The target was a histidine kinase from an unclassified member of the Caldilineaceae.

Target sequence, possibly a single domain: MDRDQLIARKERVQREILLLQRQISSANMNPAGNSAKRQKKQIRGLEAKLERLMAEEGDLRIQIDKAPVEED

Starting antibody Fv, numbered sequentially along each chain: VH: QVKLVESGGGVVQPGRSLRLSCEASGFDFSFFKMHWVRQAPGKGLEWVAVIYGYANLTYYADSVKGRFTISRDNSKNTVFMQMDSLRAEDTAVYYCHRPYDDLFDDFAYWGQGTLVTVSS VL: DIQMTQSPSTLSASVGDRVTITCRASQFIYDDLAWYQQKPGKAPKLLIYKASNLESGVPSRFSGSGSETHFTLTISSLQPDDVATYYCQEYLSYPFTFGQGTKVEIK

This is the structural model for those sequences.
Amino acid sequence: MDRDQLIARKERVQREILLLQRQISSANMNPAGNSAKRQKKQIRGLEAKLERLMAEEGDLRIQIDKAPVEED
Amino acid sequence: QVKLVESGGGVVQPGRSLRLSCEASGFDFSFFKMHWVRQAPGKGLEWVAVIYGYANLTYYADSVKGRFTISRDNSKNTVFMQMDSLRAEDTAVYYCHRPYDDLFDDFAYWGQGTLVTVSS
Amino acid sequence: DIQMTQSPSTLSASVGDRVTITCRASQFIYDDLAWYQQKPGKAPKLLIYKASNLESGVPSRFSGSGSETHFTLTISSLQPDDVATYYCQEYLSYPFTFGQGTKVEIK
Repeated sequence: MDRDQLIARKERVQREILLLQRQISSANMNPAGNSAKRQKKQIRGLEAKLERLMAEEGDLRIQIDKAPVEED
Repeated sequence: QVKLVESGGGVVQPGRSLRLSCEASGFDFSFFKMHWVRQAPGKGLEWVAVIYGYANLTYYADSVKGRFTISRDNSKNTVFMQMDSLRAEDTAVYYCHRPYDDLFDDFAYWGQGTLVTVSS
Repeated sequence: DIQMTQSPSTLSASVGDRVTITCRASQFIYDDLAWYQQKPGKAPKLLIYKASNLESGVPSRFSGSGSETHFTLTISSLQPDDVATYYCQEYLSYPFTFGQGTKVEIK
């Protein structure tokens, strides 16, 4: 896998992280009027996925740093 | 084409150690997280551990934390699991596993499994 | 940790029957759910990923549905080759967890 493909994968993961952060913000405001129990269950799920995606992004950052660059 | 081949299983007494190996081929190994999943005889599947490609990130099931260590050697396309302080409840077939990755639409694969028996 | 509850534990049906297996998660896992088939003495095989997507090479009689916490695997017309144990698995967060399994038999 070349460096440009790794960068594209990282950008996809970053976009998913941004979307999750927006969903967590919305769930905290509770616009649908969910019960406290349902709201907590929803936020726990979003936060759990966010933690996993942050690990994915960190691994891709290291892979990009190790990918071949033109040197010549 | 993709192959995962586990080895290192055997019969050991409680308190002893084993080291499992899984040799991978047919894909760019260093880009993929690798997992161990186990199945006790006649029981269901239990996820055990994961290791990330280059980040050296690892996660474990609570039942094995502090006793099992997952590691990898990307130059040999091999993932390992060092199993210390083995208990009877660790008796299982251990599968090397590359799960489906929904972010990248990557296919899932399993090895054939290697049996670990912990008994006196 | 997320708990995955499968039902039924055992299911007997005739060839040609429609079979439904259910799986419930203890918290929202959205669509981060897979279904596996396992035959005796063999490694599991992926059937469904992302709750509803059929893996390549899996017969079209298999389908998955559901989201959030409630999921189903359906076999539209049970065949002898489908005798196996089926597992759901969440892959939202570590530790990943499996349902306890559903053994499907033919009468």

All structures and binding effects here were predicted rather than measured, and experiments might show something different.

The first variant combined heavy Y54D in CDR-H2 with light F96N in CDR-L3, and the modelled interface improved. The tyrosine had rested against target I62, Q63 and K66. The shorter aspartate retained the I62 contact and a backbone hydrogen bond to target D59, although its charge now sat near that acid. Light N96 gave up the phenylalanine's packing against target R52. These contacts did not explain the gain, but both swaps entered the baseline.

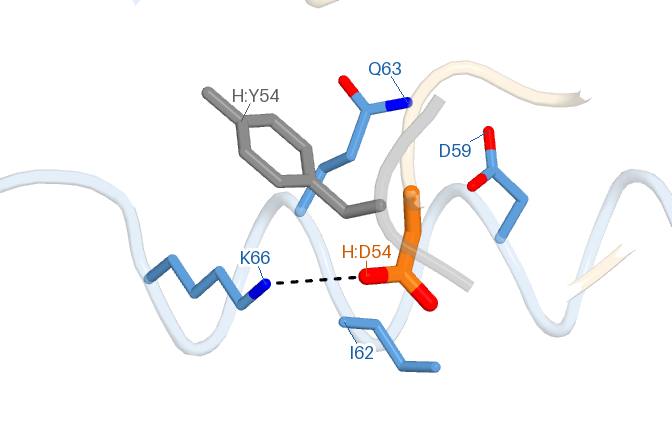
Heavy Y54D beside target D59, I62, Q63 and K66, with the old side chain gray, the new one orange and the target blue. Here and below, any dashes link polar atoms that lie close in one sampled model; the text goes by what most predictions agree on, which may be fewer bonds.

Heavy F31N in CDR-H1 with heavy D105G in CDR-H3 was computed to be strongly unfavorable. No reliable pose emerged. F31 had covered target M1, L6 and Q63, whereas D105 had no lasting target contact. Either lost packing or a more flexible H3 loop could have been responsible.

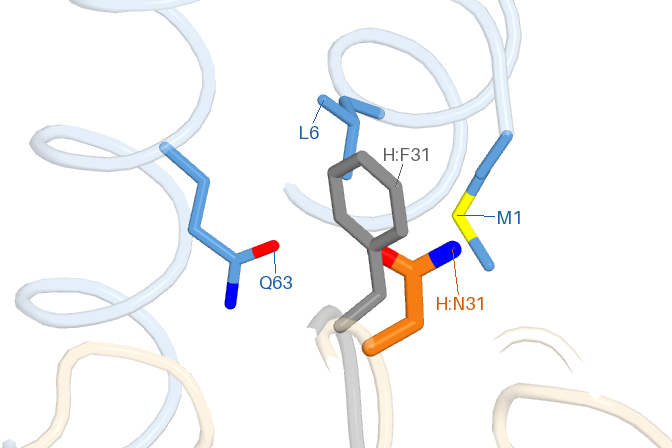
Heavy F31N laid onto the baseline pose, with target M1, L6 and Q63.

With heavy S30G in CDR-H1 and heavy F107P in CDR-H3, the design was expected to be a stronger binder. Position 30 only grazed target Q63 before and after, and neither residue at 107 held a target contact. The like-charge encounter between heavy D54 and target D59 disappeared. Glycine permits unusual backbone angles and proline restricts them, so the benefit may have come from loop shape. Both swaps were kept.

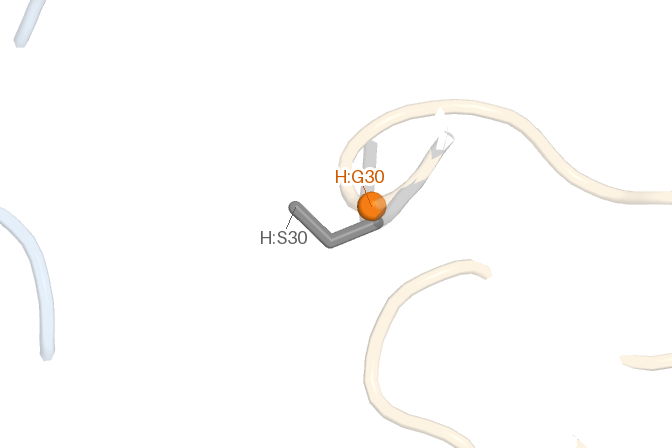
Heavy S30G, with no target residue near enough to draw.

Swapping light L92F and S93V together in CDR-L3 made the modelled interface deteriorate sharply. Their own contacts survived: 92 still lay against target G45 and K49 with a backbone hydrogen bond to R52, and 93 against A48. The losses were in CDR-L1, where light Q27 left target R44, light F28 left K41, and light Y30 lost its hydrogen bond to the Q42 backbone. The added bulk may have displaced that neighboring loop.

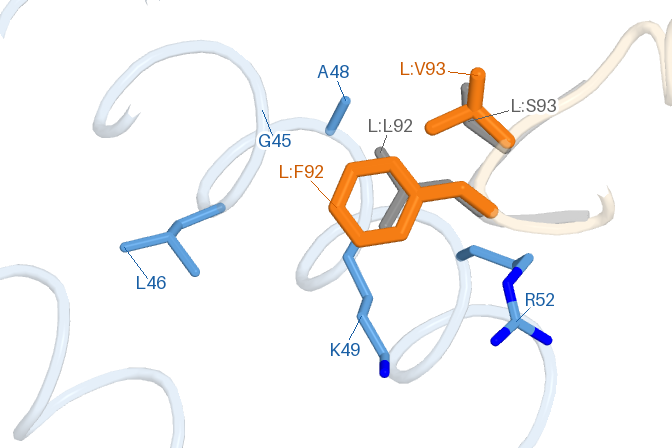
Light L92F and S93V with target G45, L46, A48, K49 and R52.

Heavy F31D paired with light Y94R in CDR-L3 was expected to give a much weaker binder. The model could not place it with confidence. Both swaps replaced an aromatic ring with a charge, removing one ring from target M1 and L6 and the other from target R52. An arginine beside R52 would also risk repulsion.

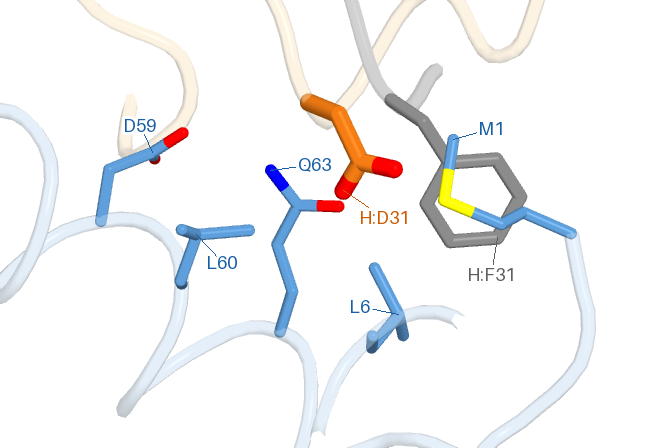
Heavy F31D laid onto the baseline pose, with target M1, L6, D59, L60 and Q63.

Heavy K33M in CDR-H1 and heavy D54I were computed to be highly unfavorable together. Again the pose was uncertain. In the baseline, K33 formed a salt bridge with target E56, and D54 had by now formed one with target K66. Hydrophobic replacements could make neither, which probably outweighed any relief from removing the positive charge near target R52.

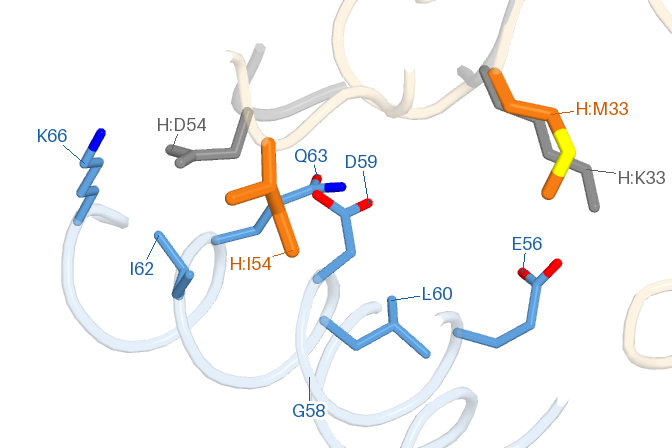
Heavy D54I and K33M laid onto the baseline pose, with target E56, G58, D59, L60, I62, Q63 and K66.

Next came heavy D54T and A55S in CDR-H2, and the modelled interface improved. Threonine gave up the salt bridge but packed against target I62, Q63 and K66, keeping the backbone bond to D59. Where alanine had made no lasting contact, serine hydrogen-bonded to target D59 through both backbone and side chain. Small hydroxyl-bearing residues seemed to suit this acidic spot, even though heavy L103 lost its backbone bond to target R12. The pair joined the baseline.

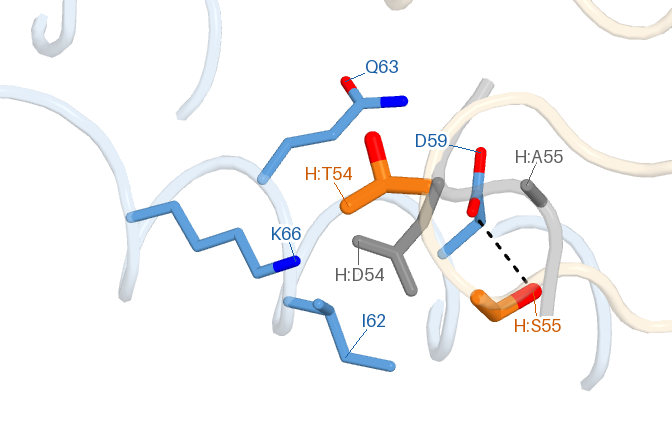
Heavy D54T and A55S with target D59, I62, Q63 and K66.

A variant carrying heavy D28G and G30K in CDR-H1 was expected to be a far weaker binder. Glycine lost the aspartate's hydrogen bond to the target M1 backbone. The pose shifted, leaving the lysine brushing target E47, while heavy Y52 came off target D59 and heavy T54 off I62 and K66. Disturbing H1 apparently unsettled H2 as well.

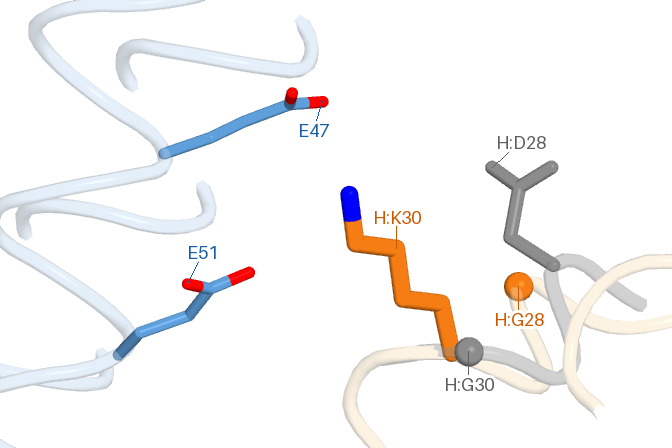
Heavy G30K and D28G near target E47 and E51, with the old binder laid onto the new pose.

Heavy T54D with heavy D101N in CDR-H3 left the modelled interface essentially unchanged. Aspartate 54 kept the threonine's contacts and restored the salt bridge to target K66. Asparagine 101 turned a like-charge encounter with target E56 into a hydrogen bond, and heavy L103 gained contacts with target R12 and L53. Why these apparent gains brought no net benefit was unclear, and the baseline stayed as it was.

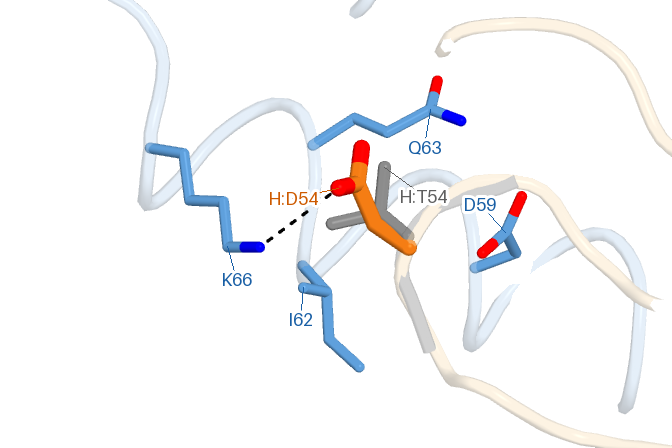
Heavy T54D with target D59, I62, Q63 and K66.

When heavy T54L was combined with heavy L103F in CDR-H3, the modelled interface deteriorated badly. Leucine 54 held on to target D59, I62 and Q63 but lost K66. Phenylalanine 103 kept the contact with target E16 and added L53 and a backbone bond to R12. The contacts hardly accounted for so large a drop, though larger hydrophobic groups may have fitted poorly among these charged neighbors.

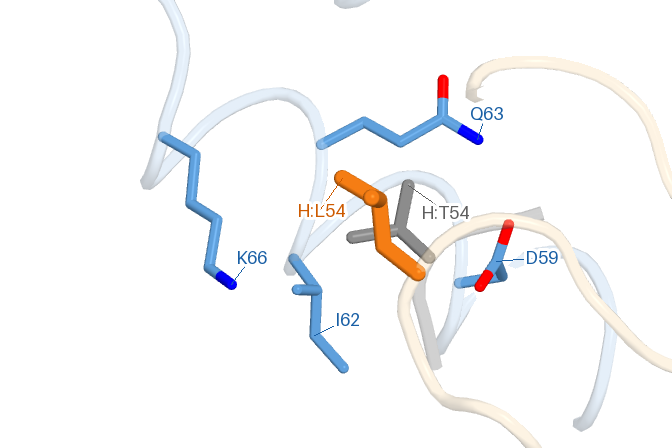
Heavy T54L with target D59, I62, Q63 and K66.

The pairing of heavy Y52W in CDR-H2 and light L92P was computed to be very unfavorable. It yielded no dependable pose. The tyrosine had lain across target A55, E56 and D59, where tryptophan might have been too large. Proline's rigid ring could have distorted the L3 backbone that hydrogen-bonded to target R52.

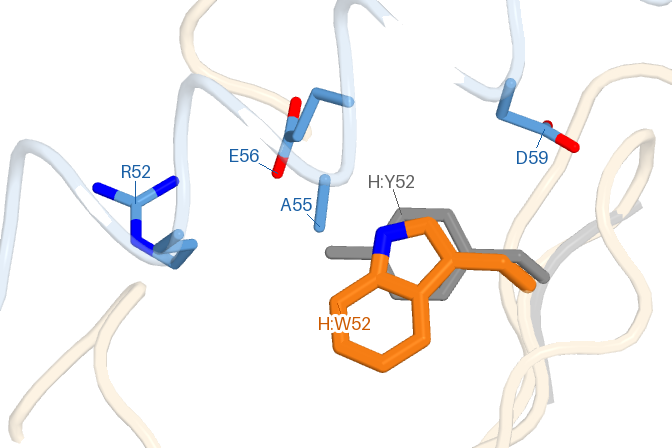
Heavy Y52W laid onto the baseline pose, with target R52, A55, E56 and D59.

Heavy F31N and heavy D101N were then tried together, giving what was expected to be a stronger binder. Asparagine 31 left target L6 but stayed against M1, and hydrogen-bonded to the M1 backbone and to Q63. Asparagine 101 again replaced repulsion from target E56 with a hydrogen bond. Heavy F32 also reached target M1, and heavy L103 reached L53. Both swaps were carried forward. The result suggested that D105G had caused the earlier trouble with F31N, although the baseline had changed since then.

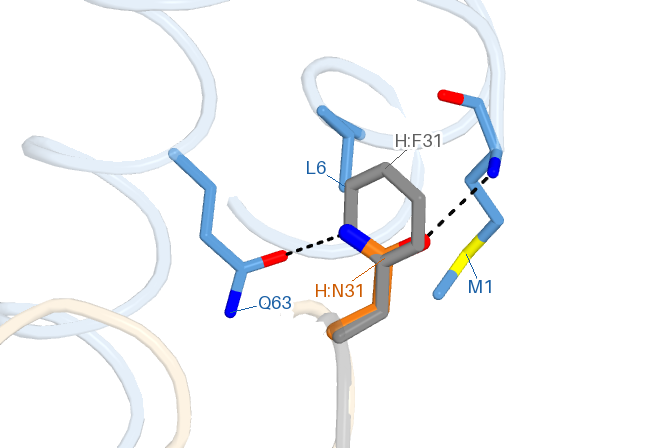
Heavy F31N with target M1, L6 and Q63.

For heavy G53D in CDR-H2 plus light L92P, the computed effect was severely unfavorable. No pose could be trusted. Glycine 53 had offered a backbone hydrogen bond to target D59, so aspartate would put one acid beside another. Proline again removed the leucine that had covered target G45, A48 and K49.

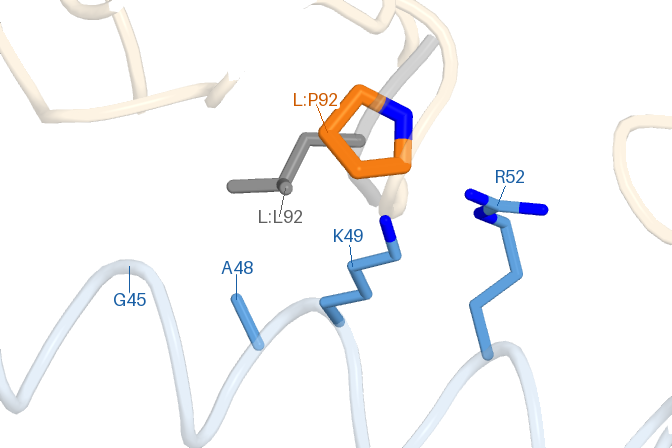
Light L92P laid onto the baseline pose, with target G45, A48, K49 and R52.

Introducing heavy S55R and light Y94M caused the modelled interface to deteriorate. Arginine might seem a natural partner for target D59, yet it made no lasting contact, and the serine's hydrogen bonds were lost. Methionine did not reproduce the tyrosine's packing on target R52. Heavy T54 gained a hydrogen bond to D59 but left K66, and heavy Y52 lost its bond to target E56. Fit seemed to matter more than opposite charge alone.

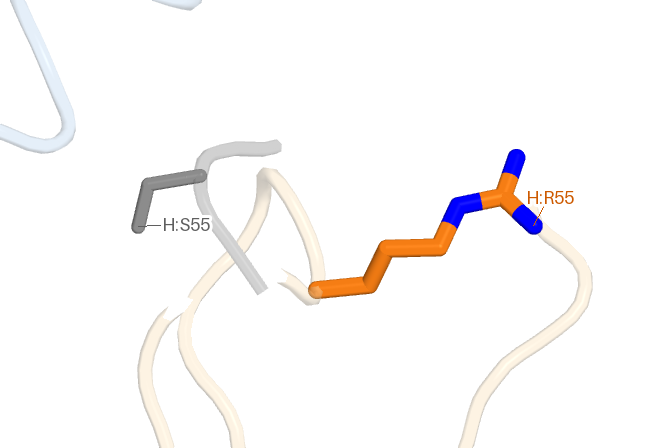
Heavy S55R with the old binder laid onto the new pose and no target residue near enough to draw.

The variant with heavy Y52I and T54K was expected to be a weaker binder. Isoleucine touched only target D59, giving up the tyrosine's packing on A55 and E56 and its hydrogen bond to E56. Lysine moved from target I62 and K66 to Q63, perhaps repelled by K66. The hydrogen bonds from heavy G53 to target D59 and from heavy N101 to target E56 also vanished.

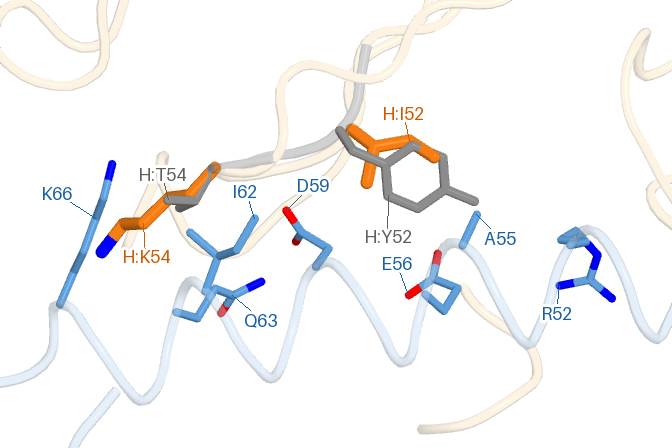
Heavy T54K and Y52I with target R52, A55, E56, D59, I62, Q63 and K66.

Light D32I in CDR-L1, together with light L92N, was computed to be markedly unfavorable. The aspartate had formed salt bridges with target K49 and R52, and the leucine had packed against the same stretch of helix. Neither replacement held a target contact, and the pose shifted, disturbing heavy-chain contacts with target M1 and E56.

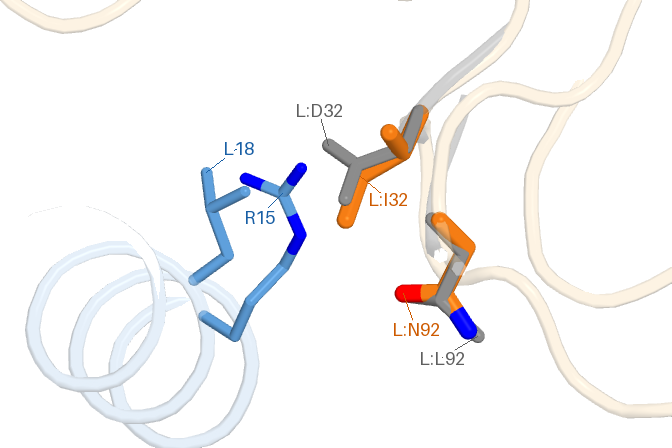
Light L92N and D32I near target R15 and L18, with the old binder laid onto the new pose.

With heavy G30Q and light D32N, the modelled interface deteriorated greatly. The antibody adopted a different pose, with glutamine 30 against target V69 and asparagine 32 just reaching target L18. Asparagine has nearly the shape of aspartate, so the missing charge was a plausible cause, though the heavy swap could have contributed.

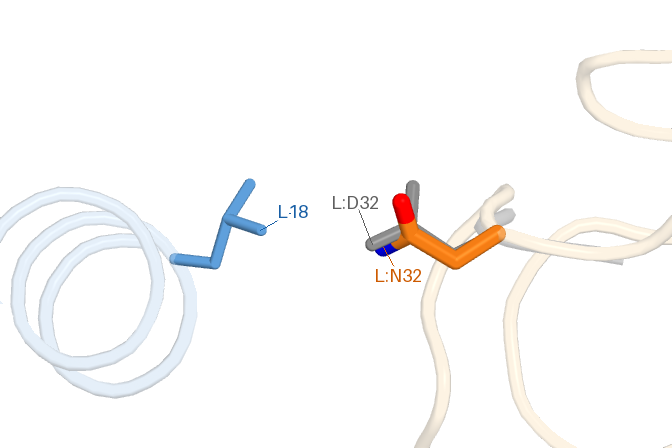
Light D32N near target L18, with the old binder laid onto the new pose.

Light D32S combined with light Y91I in CDR-L3 was expected to be a much weaker binder. The model found no convincing pose. Serine could not replace the salt bridges to target K49 and R52, and isoleucine may have disturbed the backbone bond from position 91 to R52. Three different replacements of D32 had fared poorly, each with a different partner, pointing to a need for its charge.

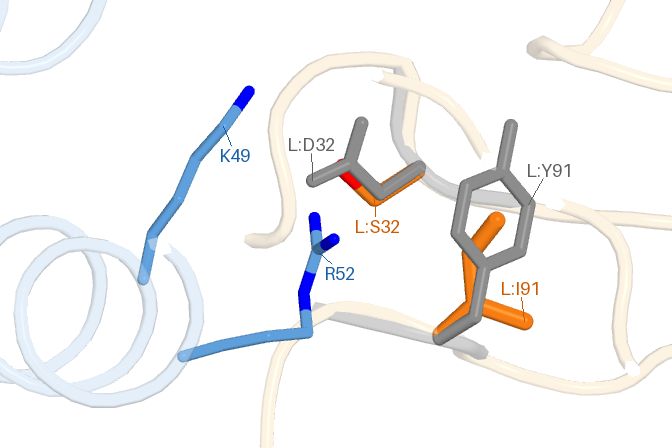
Light D32S and Y91I laid onto the baseline pose, with target K49 and R52.

The best design overall carried heavy S30G, F31N, Y54T, A55S, D101N and F107P, plus light F96N. It had a confidently modelled interface and was expected to be a far stronger binder than the start.

Final design: VH: QVKLVESGGGVVQPGRSLRLSCEASGFDFGNFKMHWVRQAPGKGLEWVAVIYGTSNLTYYADSVKGRFTISRDNSKNTVFMQMDSLRAEDTAVYYCHRPYNDLFDDPAYWGQGTLVTVSS VL: DIQMTQSPSTLSASVGDRVTITCRASQFIYDDLAWYQQKPGKAPKLLIYKASNLESGVPSRFSGSGSETHFTLTISSLQPDDVATYYCQEYLSYPNTFGQGTKVEIK

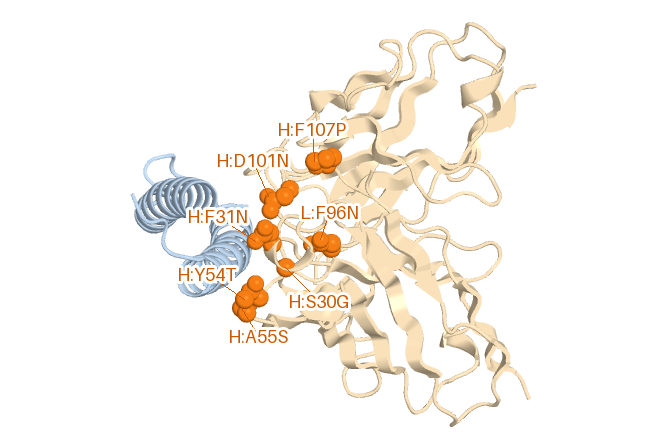
The final complex, with the target pale blue, the binder pale orange and side chains that differ from the start as orange spheres.

The predictions favored matching each part of this charged, helical surface separately, though paired swaps left every individual contribution an inference. At the basic patch of target K49 and R52, they favored an acid at light 32, leucine at light 92 and tyrosines at light 91 and 94. Around acidic target E56 and D59, they favored hydrogen-bond donors and a close fit: heavy K33, Y52, G53, S55 and N101, with a small polar residue at heavy 54. Heavy D28 and N31 held target M1, while the untested heavy F104 and D106 met target R9, and light F28, Y30 and E68 covered the stretch from target R38 to L46.

The predictions argued against neutralizing light D32, putting proline or extra bulk at light 92, and placing large hydrophobic or basic side chains at heavy 54 or arginine at heavy 55. They also cautioned against treating heavy G30 and D105 as free to change merely because they made little contact with the target.